# Nanobody substitutions against an addiction module antitoxin

A tyrosine on one helix of the target, an addiction module antitoxin, touches all three binding loops (CDRs) of the starting nanobody. All structures and binding effects described here are computed predictions rather than measurements.

Target: MESMKLLKTLMSIKRLCVKYEIRVLKEYKKNYKKLTLKEKDLVDEIVYRLSNNETLERKYKDHKLKGEFKELRECHVKPDLLLIYQKQDDKLILTCINIGSHSELF

Starting binder: EVQVVESGGGLVQPGGSLRLSCAASGFTSSSSPRIIAWYRQAPGNQHERVAIIEGSGGTNYPDSVKGRFTISRDNAKNTGYLQMNSLKSEDTAVYYCARPFFNVDLAEYITYWGQGTQVTVSS

Folding the sequences together gives this model.
């Protein structure tokens, strides 16, 4: 009884912190674990902002990909550290697809 | 153990000011969340984020408090601050400090919260 009340309260607070459900793909998780702590901190800040439906500044060069990947977006965590993600506004889901340098991803 | 403690709440007249503090301890330097956010909840209302500051120093505020509230932090003290000016009765709420930390294995932000500090704006 108390455990269920606490769980419902925690779920409500968790949703308040982020608007989108975050999902991570296997390749994202694998490459994320190779990042330095500073790089993890940087991408986590960007993911947090995206999960709250915030617009990124121009320096991040956030844009849609073309061709067969047109449902995906790319932004520059650093000049040569790219976040590939999908943001489904109708479902409130943010999926972290991959992370890495341009040569590692393309 | 990670602890987050708010302070600085109280009773204030409309037009007054308060400064809230959010002290954290128990983080290692390699895992300390750099994002600090302030939320508030009044009885009968949903939680509202009123300020966020990122590791880069970028800040964001909803229109309801923009221009009146200022978030800042002191990384050396692992402490965040919320300066609240020109307070209105509508600002009456419990204010919570949140420190989200991303856990990639869970694909979730694990958020460390304080217990809250009451702010009451009343004439």
């Amino acid at each position: 009884m108390e455990s269920m009340k606490l769980l419902k309260t925690l779920m409500s607070i968790k949703r308040l912190c982020v608007k989108y459900e975050i999902r991570v793909l296997k390749e994202y998780k694998k490459n994320y674990k190779k990042l330095t702590l500073k790089e993890k901190d940087l991408v986590d800040e960007i993911v947090y902002r995206l999960s709250n439906n915030e617009t990124l500044e121009r320096k991040y060069k956030d844009h849609k990909l073309k061709g067969e990947f047109k449902e995906l977006r790319e932004c520059h965590v650093k000049p040569d550290l790219l976040l590939i993600y999908q943001k489904q506004d109708d479902k409130l889901i943010l999926t972290c697809i991959n992370i890495g340098s341009h040569s590692e991803l393309f | 153990e990670v602890q987050v403690v708010e302070s600085g709440g109280g009773l204030v007249q409309p037009g007054g000011s308060l400064r809230l503090s959010c002290a954290a301890s128990g983080f290692t330097s390699s895992s300390s969340p750099r994002i600090i956010a302030w939320y508030r909840q009044a009885p009968g209302n949903q939680h509202e984020r009123v300020a966020i500051i990122e590791g880069s120093g970028g800040t964001n505020y909803p229109d309801s408090v923009k221009g009146r509230f200022t978030i800042s932090r002191d990384n050396a003290k692992n402490t965040g601050y919320l300066q609240m000016n020109s307070l209105k009765s509508e600002d009456t709420a419990v204010y919570y400090c949140a420190r989200p930390f991303f856990n990639v294995d869970l694909a979730e932000y694990i958020t460390y919260w304080g217990q809250g500090t009451q702010v009451t704006v009343s004439s």

Numbering runs sequentially along each chain, not by an antibody scheme, and that tyrosine is target Y48. Every substitution is in the binder, and each variant is built on and compared with the template, the best design so far.

## R34K/A107H

R34 in CDR1 forms a salt bridge with target D41, and A107 in CDR3 rests against target R23 and V24. True or false: R34K/A107H strengthens predicted binding.

Result: False; predicted binding is much weaker, and no reliable pose emerges. Histidine may crowd the target strand, but either substitution could be responsible.

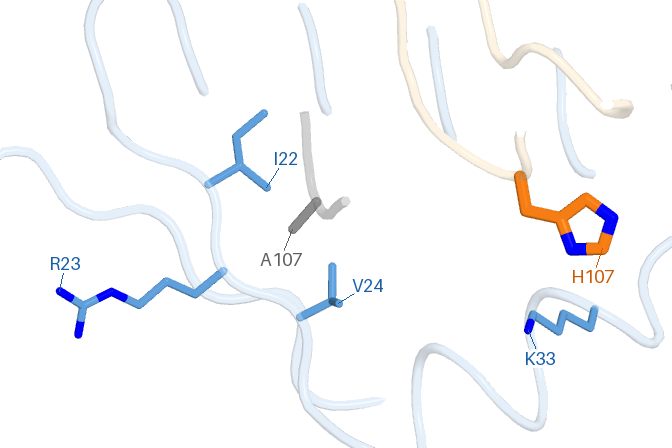
A107H laid onto the template's pose near target R23 and V24, with the old side chain gray, the new one orange and target residues blue. In every panel, a dashed line is a polar contact in that particular model; a bond that most other predictions lack is treated as absent in the text.

## Y109F

Y109 in CDR3 contacts target V18, I22, V47 and Y48, and hydrogen-bonds to the target backbone at D44 and Y48. Is Y109F predicted to be favorable?

Result: Yes, and it joins the template. F109 lies against target I22, D44, V47 and Y48, while binder W113 loses target C17. This largely nonpolar patch may not repay the cost of burying a hydroxyl.

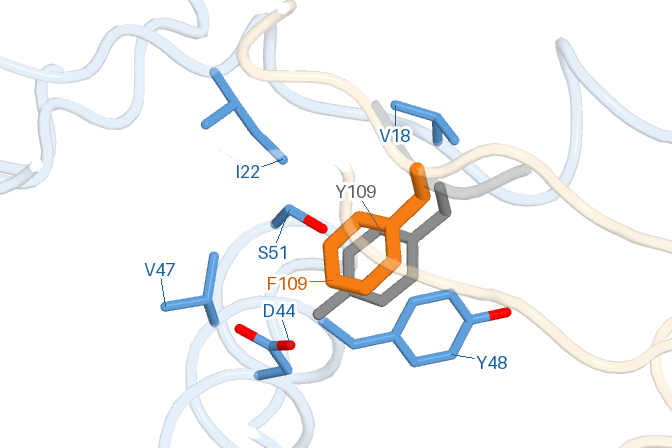
Y109F among target I22, D44, V47 and Y48.

## G55E/F109R

G55 in CDR2 grazes target E45, and F109 occupies the nonpolar patch. Does G55E/F109R outperform the template in prediction?

Result: No; it falls far short, with no dependable pose. Burying arginine's charge is a plausible cause, as is repulsion between the new glutamate and target E45.

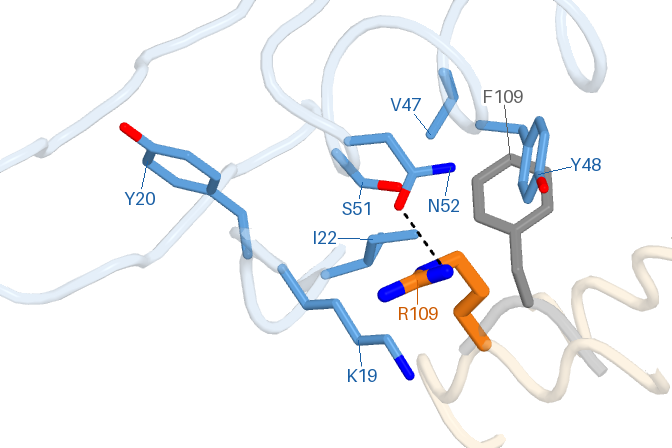
F109R near target I22, V47 and Y48.

## V104D

V104 in CDR3 nestles against target Y28, K29 and Y32. Predicted gain, loss or no change from V104D?

Result: A large loss, and the binder cannot be placed with confidence. Despite nearby lysines, this spot probably needs a nonpolar surface against the tyrosine rings.

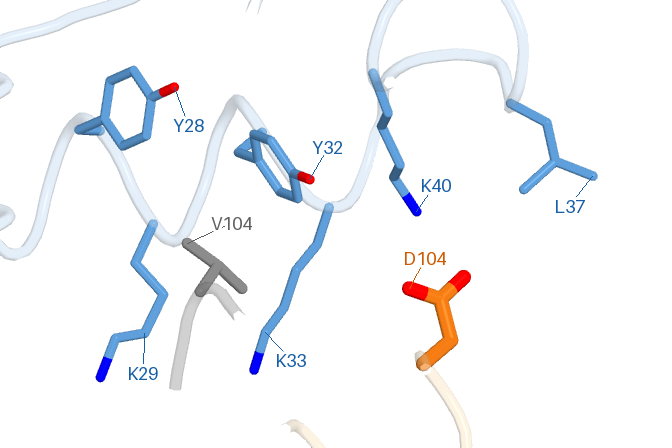
V104D laid onto the template's pose beside target Y28, K29 and Y32.

## N60G/F102E

N60 in CDR2 brushes target R49, while F102 in CDR3 contacts target I22, V24, Y32 and D44. Say we introduce N60G/F102E: what happens to predicted binding?

Result: A large loss, with no trustworthy pose. Replacing a ring with an acid beside target D44 is probably costly, though glycine could also loosen CDR2.

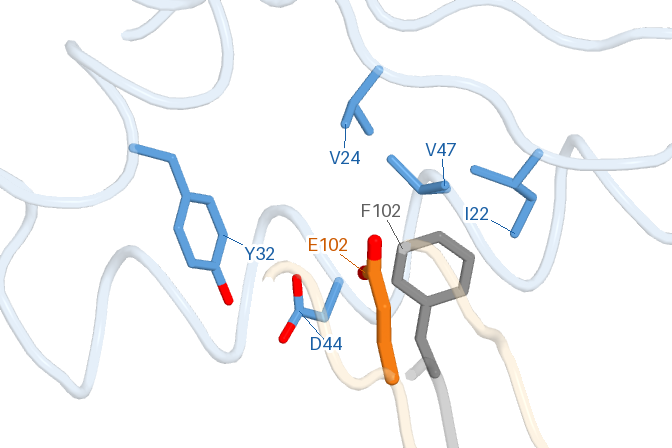
F102E near target I22, V24, Y32 and D44.

## P33R/V104F

P33 in CDR1 has no steady partner, and V104 meets target Y28, K29 and Y32. True or false: P33R/V104F improves modelled binding.

Result: False; modelled binding weakens. R33 skims target K38 and D41, and F104 keeps valine's partners. However, binder F102, D105 and A107 lose target Y32, K33 and R23, respectively, suggesting that the larger ring displaces its neighbors.

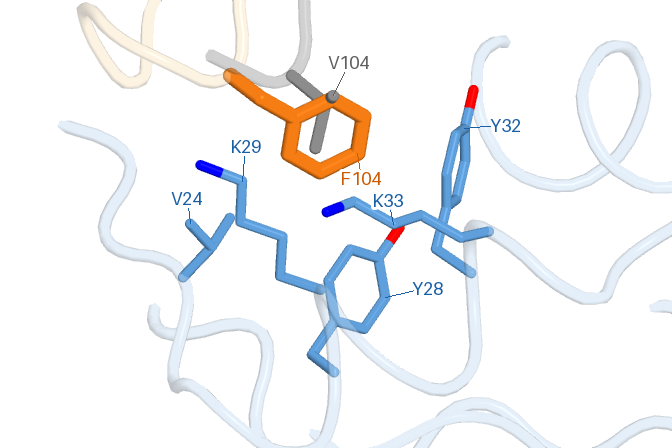
V104F beside target Y28, K29 and Y32.

## P33A/E54R

P33 lacks a stable contact. Binder E54 in CDR2 forms a salt bridge with target R49 but lies near the target's acidic E45 and E54. Is P33A/E54R expected to help?

Result: It is about neutral. A33 grazes target D41, R54 pairs with target E54, and binder S56 gains hydrogen bonds to target E45. R54 also sits near target R49, so one repulsion may simply replace another.

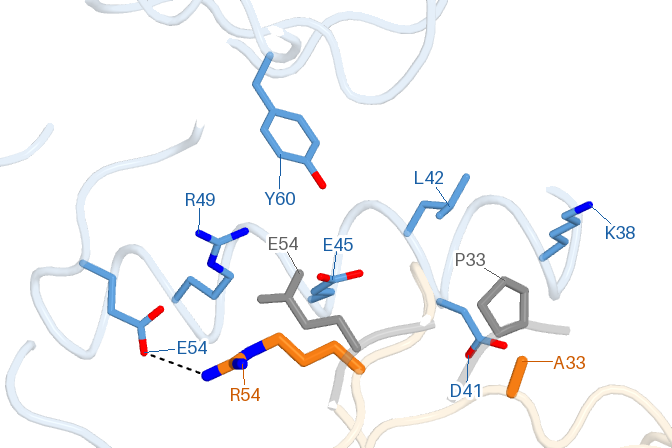
E54R and P33A with target D41, E45, R49 and E54.

## F102Y/A107V

F102 touches target I22, V24, Y32 and D44, and A107 lies along the target strand from I22 to V24. Is F102Y/A107V predicted to beat the template?

Result: No; it does far worse and yields no convincing pose. Both substitutions add bulk where space may be limited, but their effects cannot be separated.

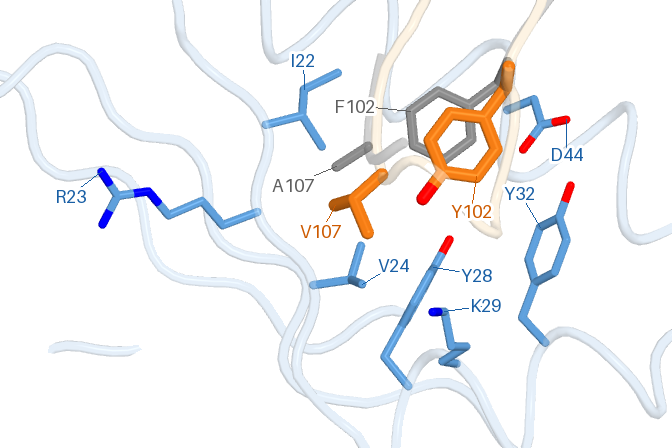
F102Y and A107V near target I22, R23, V24 and D44.

## V104I

V104 leans on target Y28, K29 and Y32. Computed gain, loss or no change from V104I?

Result: No real change, so valine stays. I104 also reaches target V24, while binder H47 and A107 lose target L16 and R23, respectively. A slightly larger aliphatic group seems tolerated.

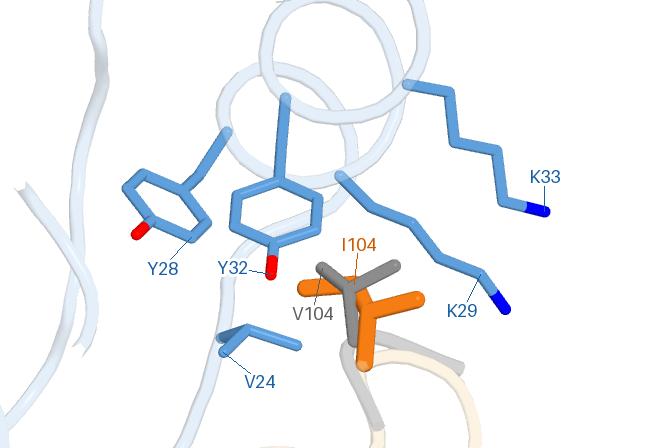
V104I among target V24, Y28, K29 and Y32.

## P33F/F109L

P33 makes no lasting contact, whereas F109 meets target I22, D44, V47 and Y48. Suppose we make P33F/F109L: how does predicted binding respond?

Result: A large loss, leaving the pose uncertain. Leucine may fill the patch less well than a flat ring, or losing proline may disturb CDR1.

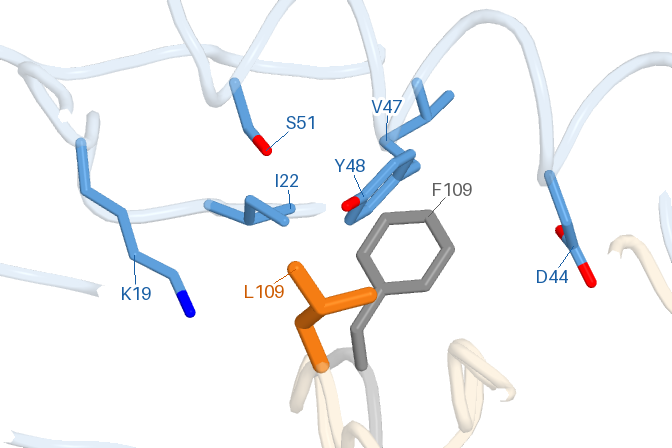
F109L near target I22, D44, V47 and Y48.

## S32H/E54F

S32 in CDR1 brushes target D41, and binder E54 pairs with target R49 amid acidic neighbors. True or false: S32H/E54F strengthens predicted binding.

Result: True, by a large margin, and both enter the template. In a shifted pose, F54 lies against target E45, Y48 and R49, while H32 has no steady partner. Binder S56 hydrogen-bonds to target E45, and V104 reaches target K33. Trading charge repulsion for ring packing is a likely explanation, though neither substitution is tested alone.

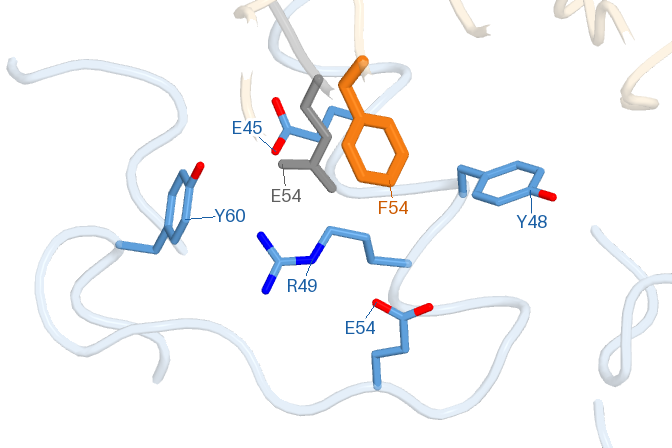
E54F beside target E45, Y48 and R49.

## S56D/A107V

S56 in CDR2 hydrogen-bonds to target E45, and A107 touches target I22, R23 and V24. Is S56D/A107V a favorable change in prediction?

Result: No, unfavorable. V107 keeps alanine's partners, and D56 forms salt bridges with target R49 and K59 but approaches target E45 and E57. The pose shifts, breaking the bridge from R34 to target D41. Repulsion or valine's bulk may outweigh the new pairings.

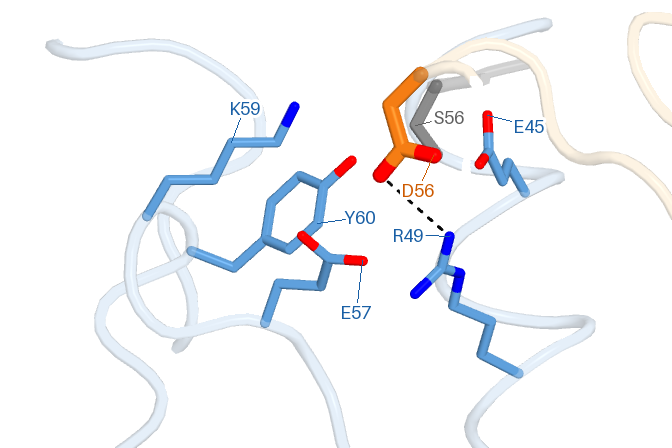
S56D, with the old binder laid onto the new pose, near target E45, R49, E57 and K59.

## R34N/F109H

R34 pairs with target D41, and F109 contacts target I22, D44, V47 and Y48. Is R34N/F109H expected to outperform the template?

Result: No; it underperforms, and the pose shifts. N34 hydrogen-bonds to target D41, while H109 retains only target I22 and V47. Both the lost salt bridge and the more polar ring could contribute.

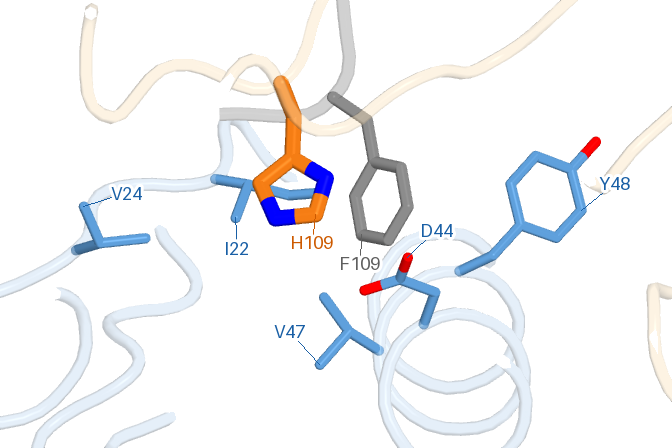
F109H near target I22, D44, V47 and Y48.

## S56H/F109I

S56 bonds to target E45, and F109 fills the patch beside target V47. Modelled gain, loss or no change from S56H/F109I?

Result: Loss. H56 keeps the hydrogen bond and adds contacts with target D41 and L42. I109 touches target V18, I22 and Y48 but not D44 or V47, hinting that a branched chain fits less well than phenylalanine.

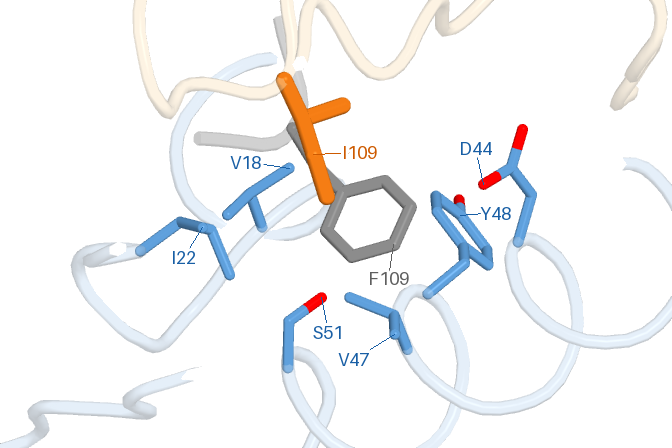
F109I among target V18, I22, V47 and Y48.

## D105S/A107D

D105 in CDR3 forms a salt bridge with target K33, and A107 rests on target I22, R23 and V24. Say we build D105S/A107D: what is the predicted effect?

Result: A large loss. The pose shifts, S105 only grazes target K29, and D107 pairs with that lysine while keeping just V24 on the target strand. The new bridge apparently cannot replace the old bridge and packing.

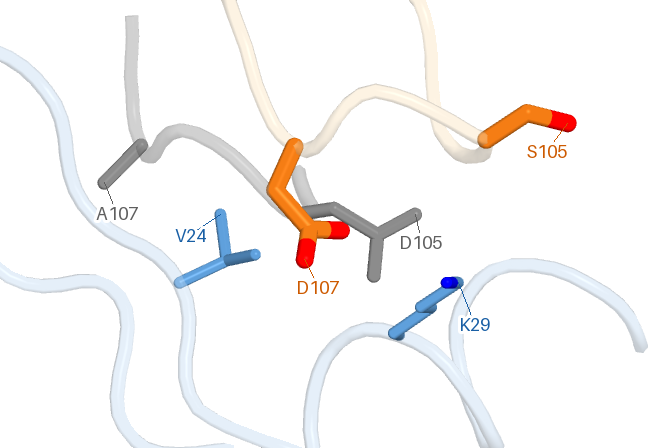
A107D and D105S, with the old binder laid onto the new pose, near target V24 and K29.

## F54Y/A107V

F54 contacts target E45, Y48 and R49, and A107 lines the target strand. True or false: F54Y/A107V strengthens computed binding.

Result: False; computed binding is much weaker. Both positions keep their partners, and Y54 adds a hydrogen bond to target E54. Binder H32 gains target L37, while V104 loses target Y28. These contacts do not explain so large a drop.

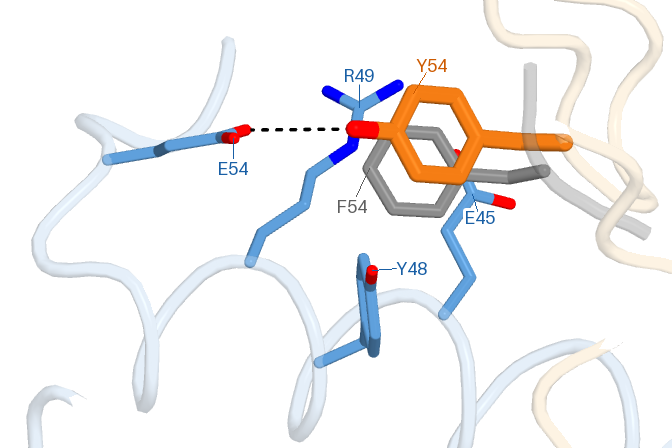
F54Y beside target E45, Y48, R49 and E54.

## G58S/P100I

G58 in CDR2 has no consistent contact, and P100 in CDR3 touches target Y48. Is G58S/P100I predicted to be favorable?

Result: Yes, and both are kept. S58 hydrogen-bonds to target E45, and I100 rests on target Y48, which binder I35 no longer touches. The added bond, a better fit against the ring, or both may account for the gain.

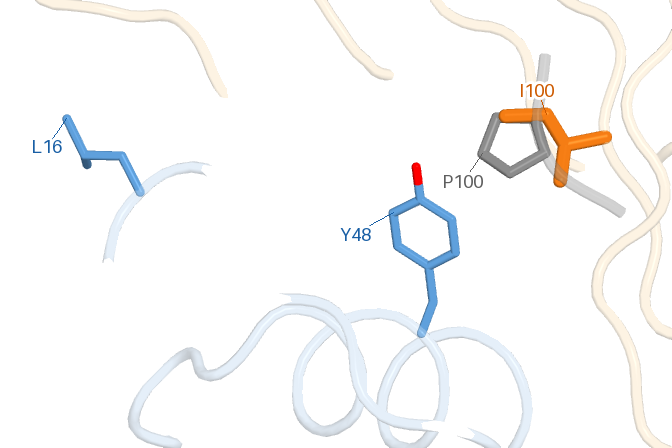
P100I with target L16 and Y48.

## The design with S32H/E54F/G58S/P100I/Y109F

This is the best design overall. It ranks far above the start in predicted binding, and its interface is modelled with confidence.

Final binder: EVQVVESGGGLVQPGGSLRLSCAASGFTSSSHPRIIAWYRQAPGNQHERVAIIFGSGSTNYPDSVKGRFTISRDNAKNTGYLQMNSLKSEDTAVYYCARIFFNVDLAEFITYWGQGTQVTVSS

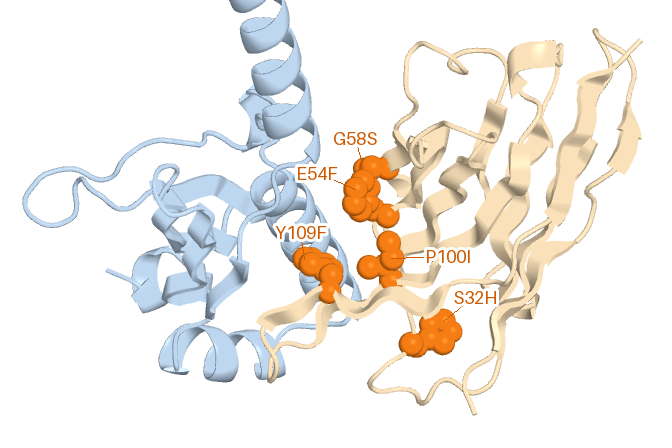
The final complex, with the target pale blue, the binder pale orange and side chains that differ from the start as orange spheres.

## What this target wants from a binder

The predictions favor nonpolar packing around target Y48, supplied by binder I52, F54, I100 and F109. Phenylalanine beats tyrosine at 109, the only gain traced to a single substitution. Binder F102, a valine or isoleucine at 104 and a small alanine at 107 extend that surface over the target's I22 to V24 strand and its Y28 and Y32.

Around this core, the favored design pairs R34 with target D41 and D105 with target K33, while the neutral S56 and S58 hydrogen-bond to target E45.

The predictions argue against aspartate at binder position 104. They also disfavor charge at 102 or 109, an acid at 56, aliphatic or histidine replacements for F109, hydroxyls added to F54 or F102, and larger residues at 107, although these cautions rest on paired substitutions and are less certain.